# Shaping a minibinder for a halobacterial Panacea domain protein

The target is the Antitoxin SocA-like Panacea domain-containing protein from Halobacteria.

Target sequence: MLKQTGLSEEELDRVKLVIKEFLVQSQRDELFETRIQKLIFYGEVYCVVHYSRRMTKAEYRPYMYGAFSRDVRYALNVMDDITEKNRIVNNNRTTAYSLDSKDNFVSDGLQRIISAICDKVNRESTEELAQFSKDSWLFEETEYDQPMDFEEFDRAITQNDGIKNKLERQLPEKIDGVESELYTIS

Starting binder sequence: NDDDDGGGSGKGRISTPEERARDERYKAAYIKEAREKIAELADPANAAKRAEAERILRIVEATPVADESGRAILNLAVPPEDIKDIN

Backbone model:
């Protein structure tokens, strides 16, 4: 279990609210942590590609099975307003998270972004989302266990229309007018 | 309808030679880190923590980087980052 995070209280609260919004919009009864991790990473890529902005300030690093954020894990560990259940899958202990709520937890524009992401990837496996992270520029350009540089990612795609256009075709369409609801990338 | 295989889409793509080599390097780095953690937990007071690290190590060692089709294997039942959290 993580003992600390590099995020401010406000930044950590943002991560918690994003987790809750993904839980209520995922179209699934529960999510394993691994899927939550990949969903938020997908959202970070979406926001950089379409807005040159971040959904959260969570730090991501490349590991053996894809991009992973210890800040997201820390948020999950300290949240007390979501349901946590221990599951056994193929003799391995794993944690499932759920939230039985009809509320939204983030601003209207971010709700629409998260809804579009969930609609796009609902039929994709967690393995496919992990592959998305391993195929990313961020994963390819970052050494094992080093922080991914989202600002450098933004510069790289801004300077190469081919890369940006390919990502735009892969991702859900851009939602106009929501930039003020996202963090600046710096 | 859950997070492990996705119920029928289970698609990966075939890794390039460069991606396969990276995955082997990452697996080797993870195994080295896991063995170092296990050594740090040698005191009998840490027996439960050491057993958990050894369990994770066994799963990773038994999991090839690609399946028989050459598609990357992503072991989602054991988050690889768990080894860093054992203290």
């Amino acid at each position: 279990m993580l003992k600390q995070t590099g995020l401010s209280e406000e930044e950590l609260d943002r991560v918690k609210l994003v987790i809750k919004e993904f839980l209520v919009q995922s179209q699934r009864d529960e999510l394993f942590e691994t899927r939550i991790q990949k969903l938020i990473f997908y959202g970070e890529v979406y926001c950089v590609v379409h807005y040159s902005r971040r959904m959260t300030k969570a730090e991501y690093r490349p590991y053996m099975y894809g991009a992973f954020s210890r800040d997201v894990r820390y948020a999950l560990n300290v949240m007390d307003d979501i349901t946590e259940k221990n599951r056994i899958v193929n003799n391995n202990r794993t944690t499932a998270y759920s939230l039985d709520s009809k509320d939204n937890f983030v601003s209207d524009g971010l709700q629409r972004i998260i809804s579009a992401i969930c609609d796009k990837v609902n039929r994709e496996s967690t393995e496919e989302l992990a592959q998305f992270s391993k195929d990313s520029w961020l994963f390819e350009e970052t050494e094992y266990d080093q922080p991914m540089d989202f600002e450098e990612f933004d510069r790289a795609i801004t300077q190469n229309d081919g890369i940006k256009n390919k990502l735009e075709r892969q991702l859900p369409e851009k939602i106009d007018g929501v930039e003020s609801e996202l963090y600046t990338i710096s | 309808n859950d997070d492990d295989d996705g119920g029928g889409s289970g698609k990966g793509r075939i890794s390039t030679p460069e991606e396969r080599a990276r995955d082997e390097r990452y697996k080797a780095a993870y195994i080295k880190e896991a063995r170092e953690k296990i050594a740090e937990l040698a005191d009998p007071a840490n027996a439960a923590k050491r057993a958990e690290a050894e369990r994770i190590l066994r799963i990773v060692e038994a999991t090839p980087v690609a399946d028989e089709s050459g598609r990357a294997i992503l072991n989602l039942a054991v988050p690889p980052e768990d080894i860093k959290d054992i203290n």

Every structure and every effect on binding described here is a computational prediction, not a measurement.

## The binder's first helix and nearby loops

Q: The binder's E19, in the first helix, sits near the like-charged target residues D135 and E140, while its loop residue I73 grazes target Y65. Would E19N+I73L disrupt binding?

A: Yes, predicted binding is weaker, so the starting design stays. N19 only brushes target Q131, and L73 finds no stable partner. Contacts lost elsewhere, including the hydrogen bond from binder R55 to target N92, may outweigh the relief from repulsion, though neither substitution can be blamed alone.

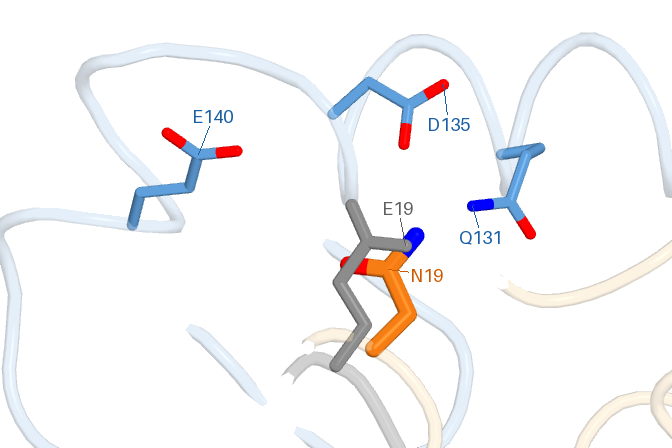
E19N with target Q131, D135 and E140, showing the old side chain in gray, the new one in orange and target residues in blue. Each close-up shows one of several predicted models, with close polar atoms joined by dashes; the text follows the consensus of the predictions, so the two can differ.

Q: In the same helix, binder D23 forms a salt bridge with target K134. Would the D23K variant be preferred over the starting design?

A: No, the starting design is predicted to bind far better. The variant cannot be placed reliably on the target. The likely cause is that an attractive charge pair becomes a repulsive one.

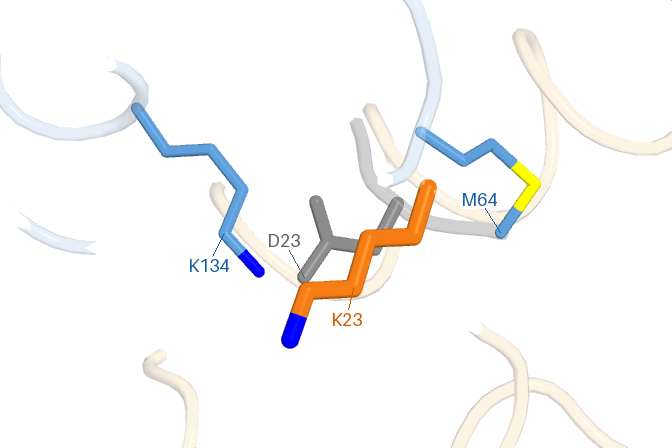
D23K beside target M64 and K134.

Q: Binder R22 rests against target F139, close to the positive charge of target K134. Would the binder bind better or worse after R22Y?

A: Far worse, according to the prediction. No trustworthy bound arrangement emerges. Tyrosine removes the like charge, but its rigid ring may not fit where the long, flexible arginine lies.

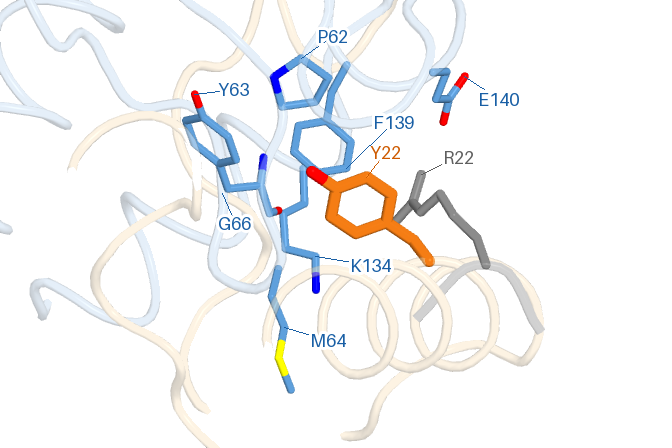
R22Y overlaid on the earlier pose, with target P62, Y63, M64, G66, K134, F139 and E140.

Q: Further along the helix, binder K27 leans on target M64. What's the binding outcome of K27Y?

A: No meaningful shift is predicted, and the substitution is not kept. Y27 still meets target M64 and adds a hydrogen bond to target Y65, while binder R55 loses its bond to target N92. Either a ring or lysine's hydrocarbon stem seems adequate against the methionine.

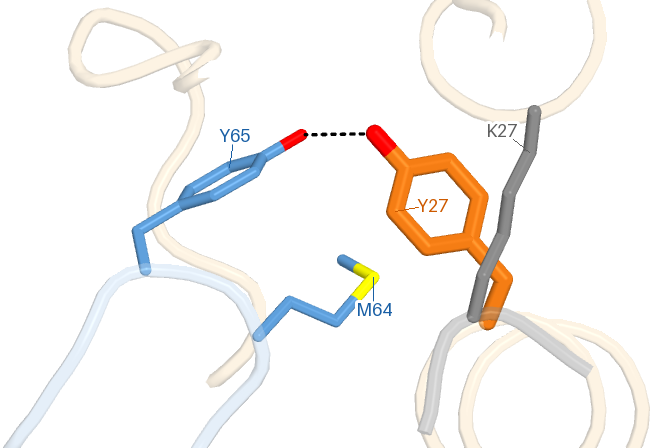
K27Y next to target M64 and Y65.

Q: Back at binder R22, beside target F139 and K134, does R22E do anything to binding at all?

A: Yes, it greatly weakens predicted binding, leaving no dependable placement. Glutamate could in principle pair with target K134, but target E140 is also nearby. Since tyrosine fares badly too, arginine's particular reach and packing against target F139 probably matter.

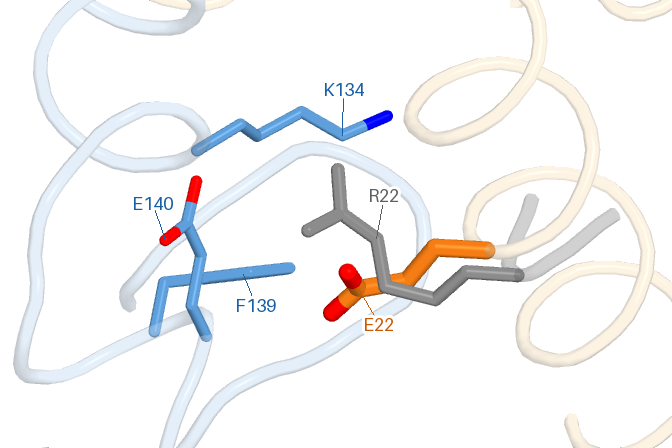
R22E overlaid on the earlier pose, with target K134, F139 and E140.

## The binder's loops and the target helix around Q131

Q: Binder R13, in the N-terminal loop, lies against target Q131 and forms a salt bridge with target D135. Does R13Q leave affinity intact?

A: No, predicted affinity drops. Q13 holds no lasting contact with the target, and binder L76 and E81 slip from target E127 and Y63, respectively. The loop probably suffers from losing an attachment with nothing to replace it.

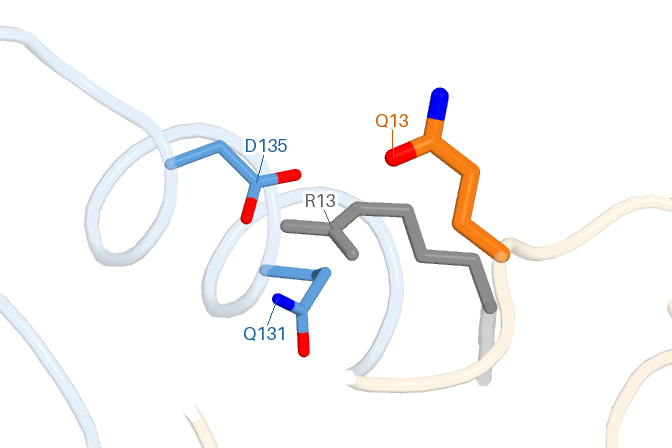
R13Q with target Q131 and D135.

Q: The binder's loop residue L76 nestles against target T126 and E127. Would L76M disrupt binding?

A: No, modelled binding looks undisturbed, and L76 stays. M76 makes only glancing contact with target T34, Y65 and E127, which suggests that leucine's exact fit is not essential.

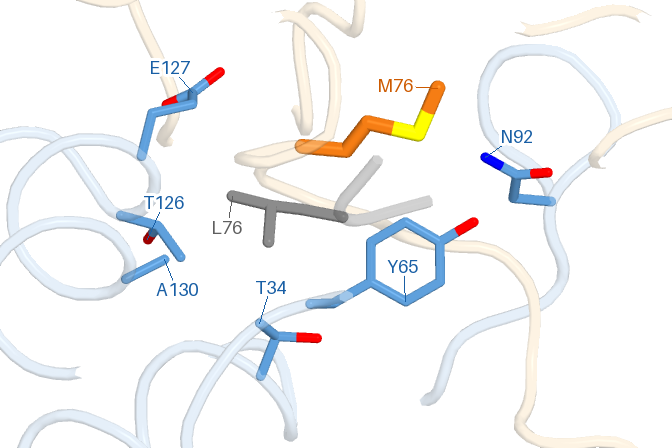
L76M among target T34, Y65, N92, T126, E127 and A130.

Q: In the binder's loops, D3 forms a salt bridge with target R28, and A72 skims target Q131. Would D3T+A72L be preferred over the starting design?

A: No, neither is predicted to bind better. The binder shifts, with T3 grazing target F32 and L72 finding no steady partner. The salt bridge may be dispensable, or new contacts, such as binder P80 with target T34, may offset its loss.

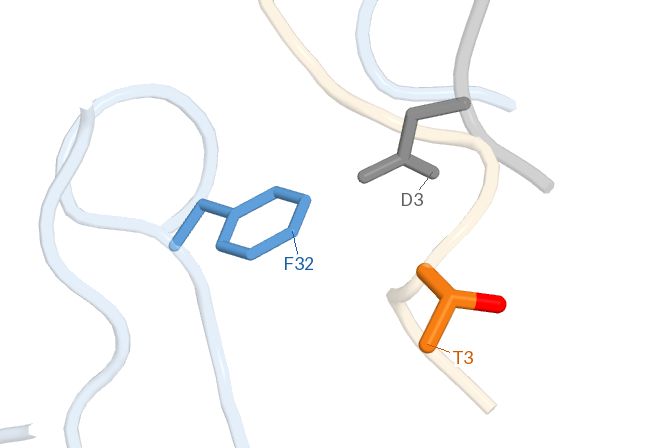
D3T near target F32, with the old binder overlaid on the new pose.

Q: Binder R13 engages target Q131 and D135, while binder A29, in the first helix, touches target Y144. Would binding be better or worse after R13K+A29V?

A: Neither, it is expected to be similar, so the pair is set aside. K13 preserves the packing and the salt bridge, and V29 still meets target Y144. These conservative substitutions appear to do the same jobs as the originals.

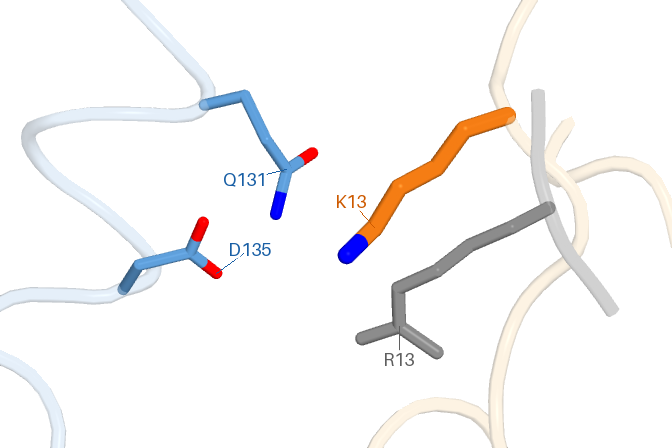
R13K with target Q131 and D135, the old binder overlaid on the new pose.

Q: The binder's loop residue S9 has no regular partner, whereas its R13 pairs with target D135 and touches target Q131. What's the binding outcome of S9R+R13L?

A: No real change is computed, and the start remains the best design so far. In a shifted pose, R9 brushes target N90 and N92. L13 lies against target E127, E128 and Q131, with a backbone hydrogen bond to E127. These contacts may stand in for the salt bridge, although the round does not separate the two substitutions.

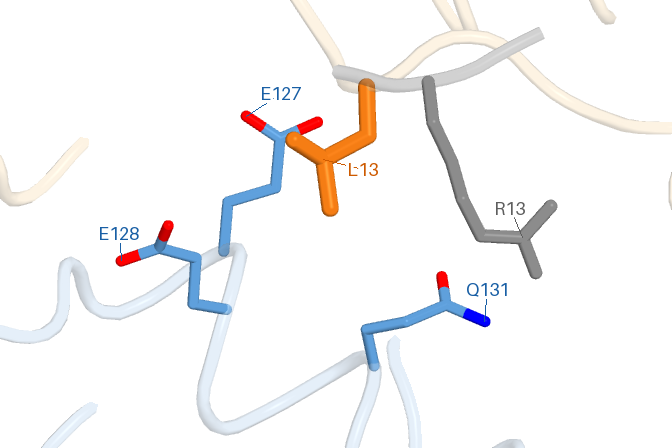
R13L with target E127, E128 and Q131, the old binder overlaid on the new pose.

## The binder's third helix and the loop before it

Q: Binder D85, in the third helix, touches target M1 and forms salt bridges with target R70 and R73. Does D85E do anything to binding at all?

A: Yes, it strengthens predicted binding, and this variant becomes the best design so far. E85 rests against target K3, without the former salt bridges in this model. Glutamate carries the same charge with a longer reach, which may suit this basic region, but the contacts do not explain the gain.

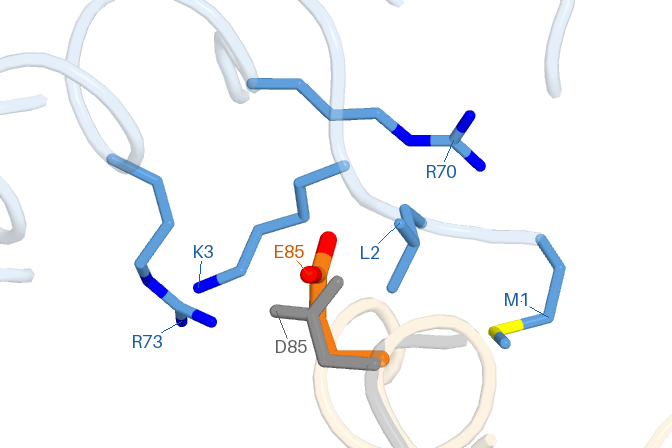
D85E with target M1, L2, K3, R70 and R73.

Q: In the preceding loop, binder L74 sits against target E127. Does L74N leave the affinity of the D85E design intact?

A: Yes, predicted affinity is intact but no higher, so L74 stays. N74 makes a backbone hydrogen bond to target E127, hydrogen bonds to target Q131 and K134, and close contact with target A130 and K134. Its binder neighbours N75 and L76 lose packing, which, along with the cost of stripping water from polar groups, may cancel the gains.

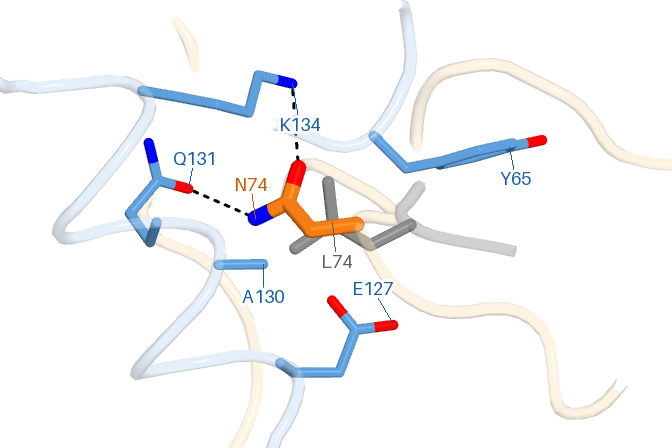
L74N among target Y65, E127, A130, Q131 and K134.

## The target patch around M64 and Y144

Q: Binder Y30, in the first helix, presses on target M64. Would Y30Q disrupt binding?

A: No, it enhances predicted binding and is carried forward with D85E. Q30 now meets target Y144, binder E33 gains a hydrogen bond to that tyrosine, and binder D23 picks up contact with target M64. The slimmer side chain plausibly lets the helix settle more favorably across this patch.

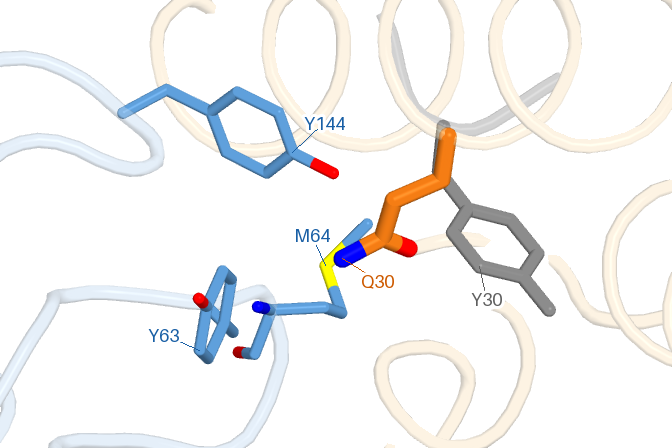
Y30Q with target Y63, M64 and Y144.

Q: Binder K27 lies along target M64, and binder A72 lightly touches target Q131. Would K27E+A72V be preferred over the best design so far?

A: No, the D85E+Y30Q design is predicted to bind far better. The variant's placement is too uncertain for contacts to be read. Earlier rounds tolerate tyrosine at binder position 27 and leucine at 72, so suspicion falls on a short, acidic side chain beside the nonpolar methionine, but neither substitution is tested alone.

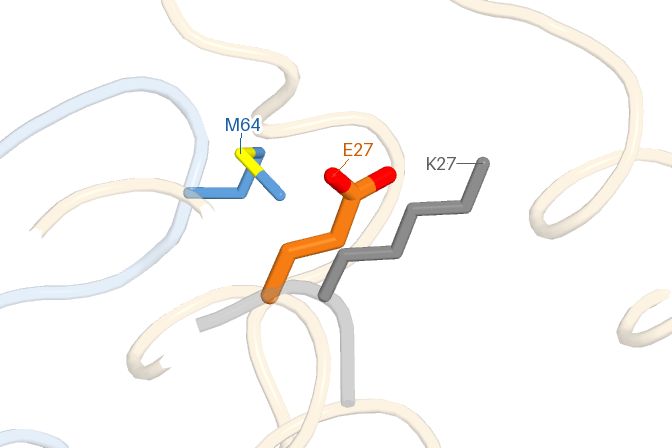
K27E overlaid on the earlier pose, beside target M64.

## The target surface around Y63, R70 and R73

Q: In the best design so far, binder E85 is modelled forming a salt bridge with target R70 and touching target R73. The binder's loop residue K11 grazes target E127. Would binding be better or worse after K11A+E85G?

A: Worse, by the prediction, so both are dropped. A11 contacts target E128, but G85 has no stable partner, and binder K84 loses its backbone hydrogen bond to target R70. Glycine removes the charge and tends to loosen helices, a plausible cause, though K11A may contribute.

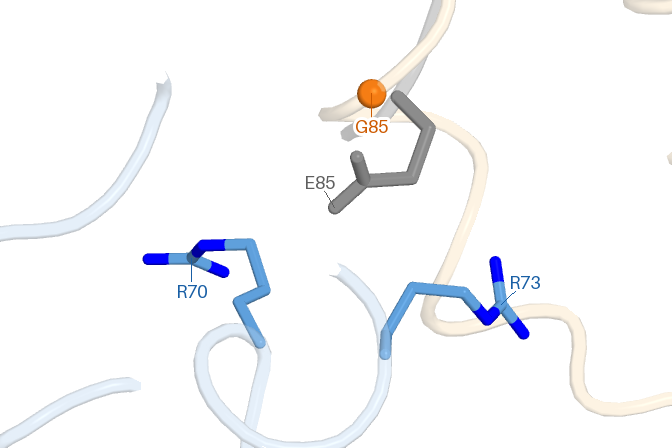
E85G with target R70 and R73.

Q: The binder's loop residue P79 skims target Y65 and R73. Its K84, in the third helix, touches target Y63, makes a backbone hydrogen bond to target R70 and forms a salt bridge with target D145. What's the binding outcome of P79V+K84R?

A: A predicted improvement, and both substitutions are kept. The binder repositions, setting V79 against target Y63 and F68. R84 retains the salt bridge and hydrogen bonds to target Y63, despite nearby positive charges on target R61 and R70. Binder E52 gains a salt bridge with target R93, while binder Q30 and E33 leave target Y144. Better engagement of the aromatic rings probably helps, but the credit belongs to the pair.

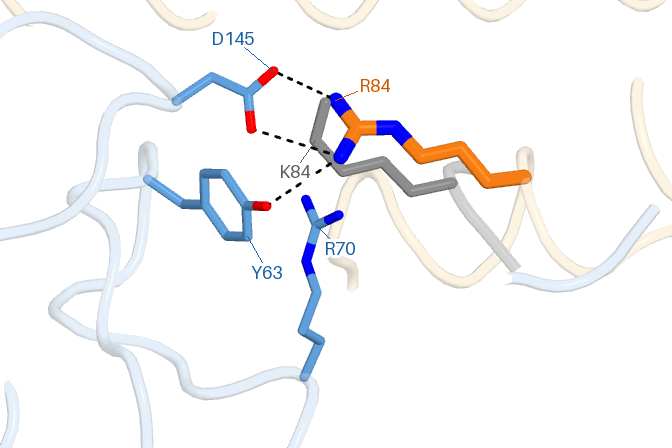
K84R with target Y63, R70 and D145, the old binder overlaid on the new pose.

## The interface as a whole

The best design overall carries Y30Q+P79V+K84R+D85E. It is predicted to bind far better than the start, with a confidently modelled interface.

Final binder sequence: NDDDDGGGSGKGRISTPEERARDERYKAAQIKEAREKIAELADPANAAKRAEAERILRIVEATPVADESGRAILNLAVVPEDIREIN

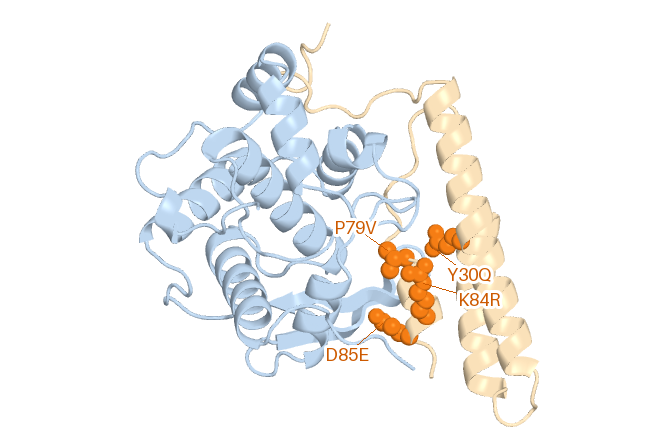
The whole final complex, with the target in pale blue, the binder in pale orange and side chains that differ from the start as orange spheres.

The predictions favor a first helix that keeps arginine at binder position 22 against target F139 and aspartate at 23 opposite target K134. Binder Y26 spans target P62, Y63, M64, F139 and Y144, so it looks central, though it is never varied. Lysine or tyrosine serves at binder position 27, and glutamine is preferred to tyrosine at 30.

Around the third helix, the predictions favor valine at binder position 79 together with arginine at 84, covering target Y63 and F68 and reaching target D145. Acidic binder residues at 81, 82 and 85 face target R70 and R73, with glutamate preferred to aspartate at 85. Binder position 13 seems to need a hold on the target helix around Q131, through either a salt bridge or packing.

The substitutions to avoid, on these predictions, are R22Y, R22E, D23K and R13Q, and the pairs E19N+I73L, K27E+A72V and K11A+E85G. Removing a like-charge neighbour or adding hydrogen bonds does not by itself improve modelled binding to this target, so each substitution is best judged by what happens across the whole interface.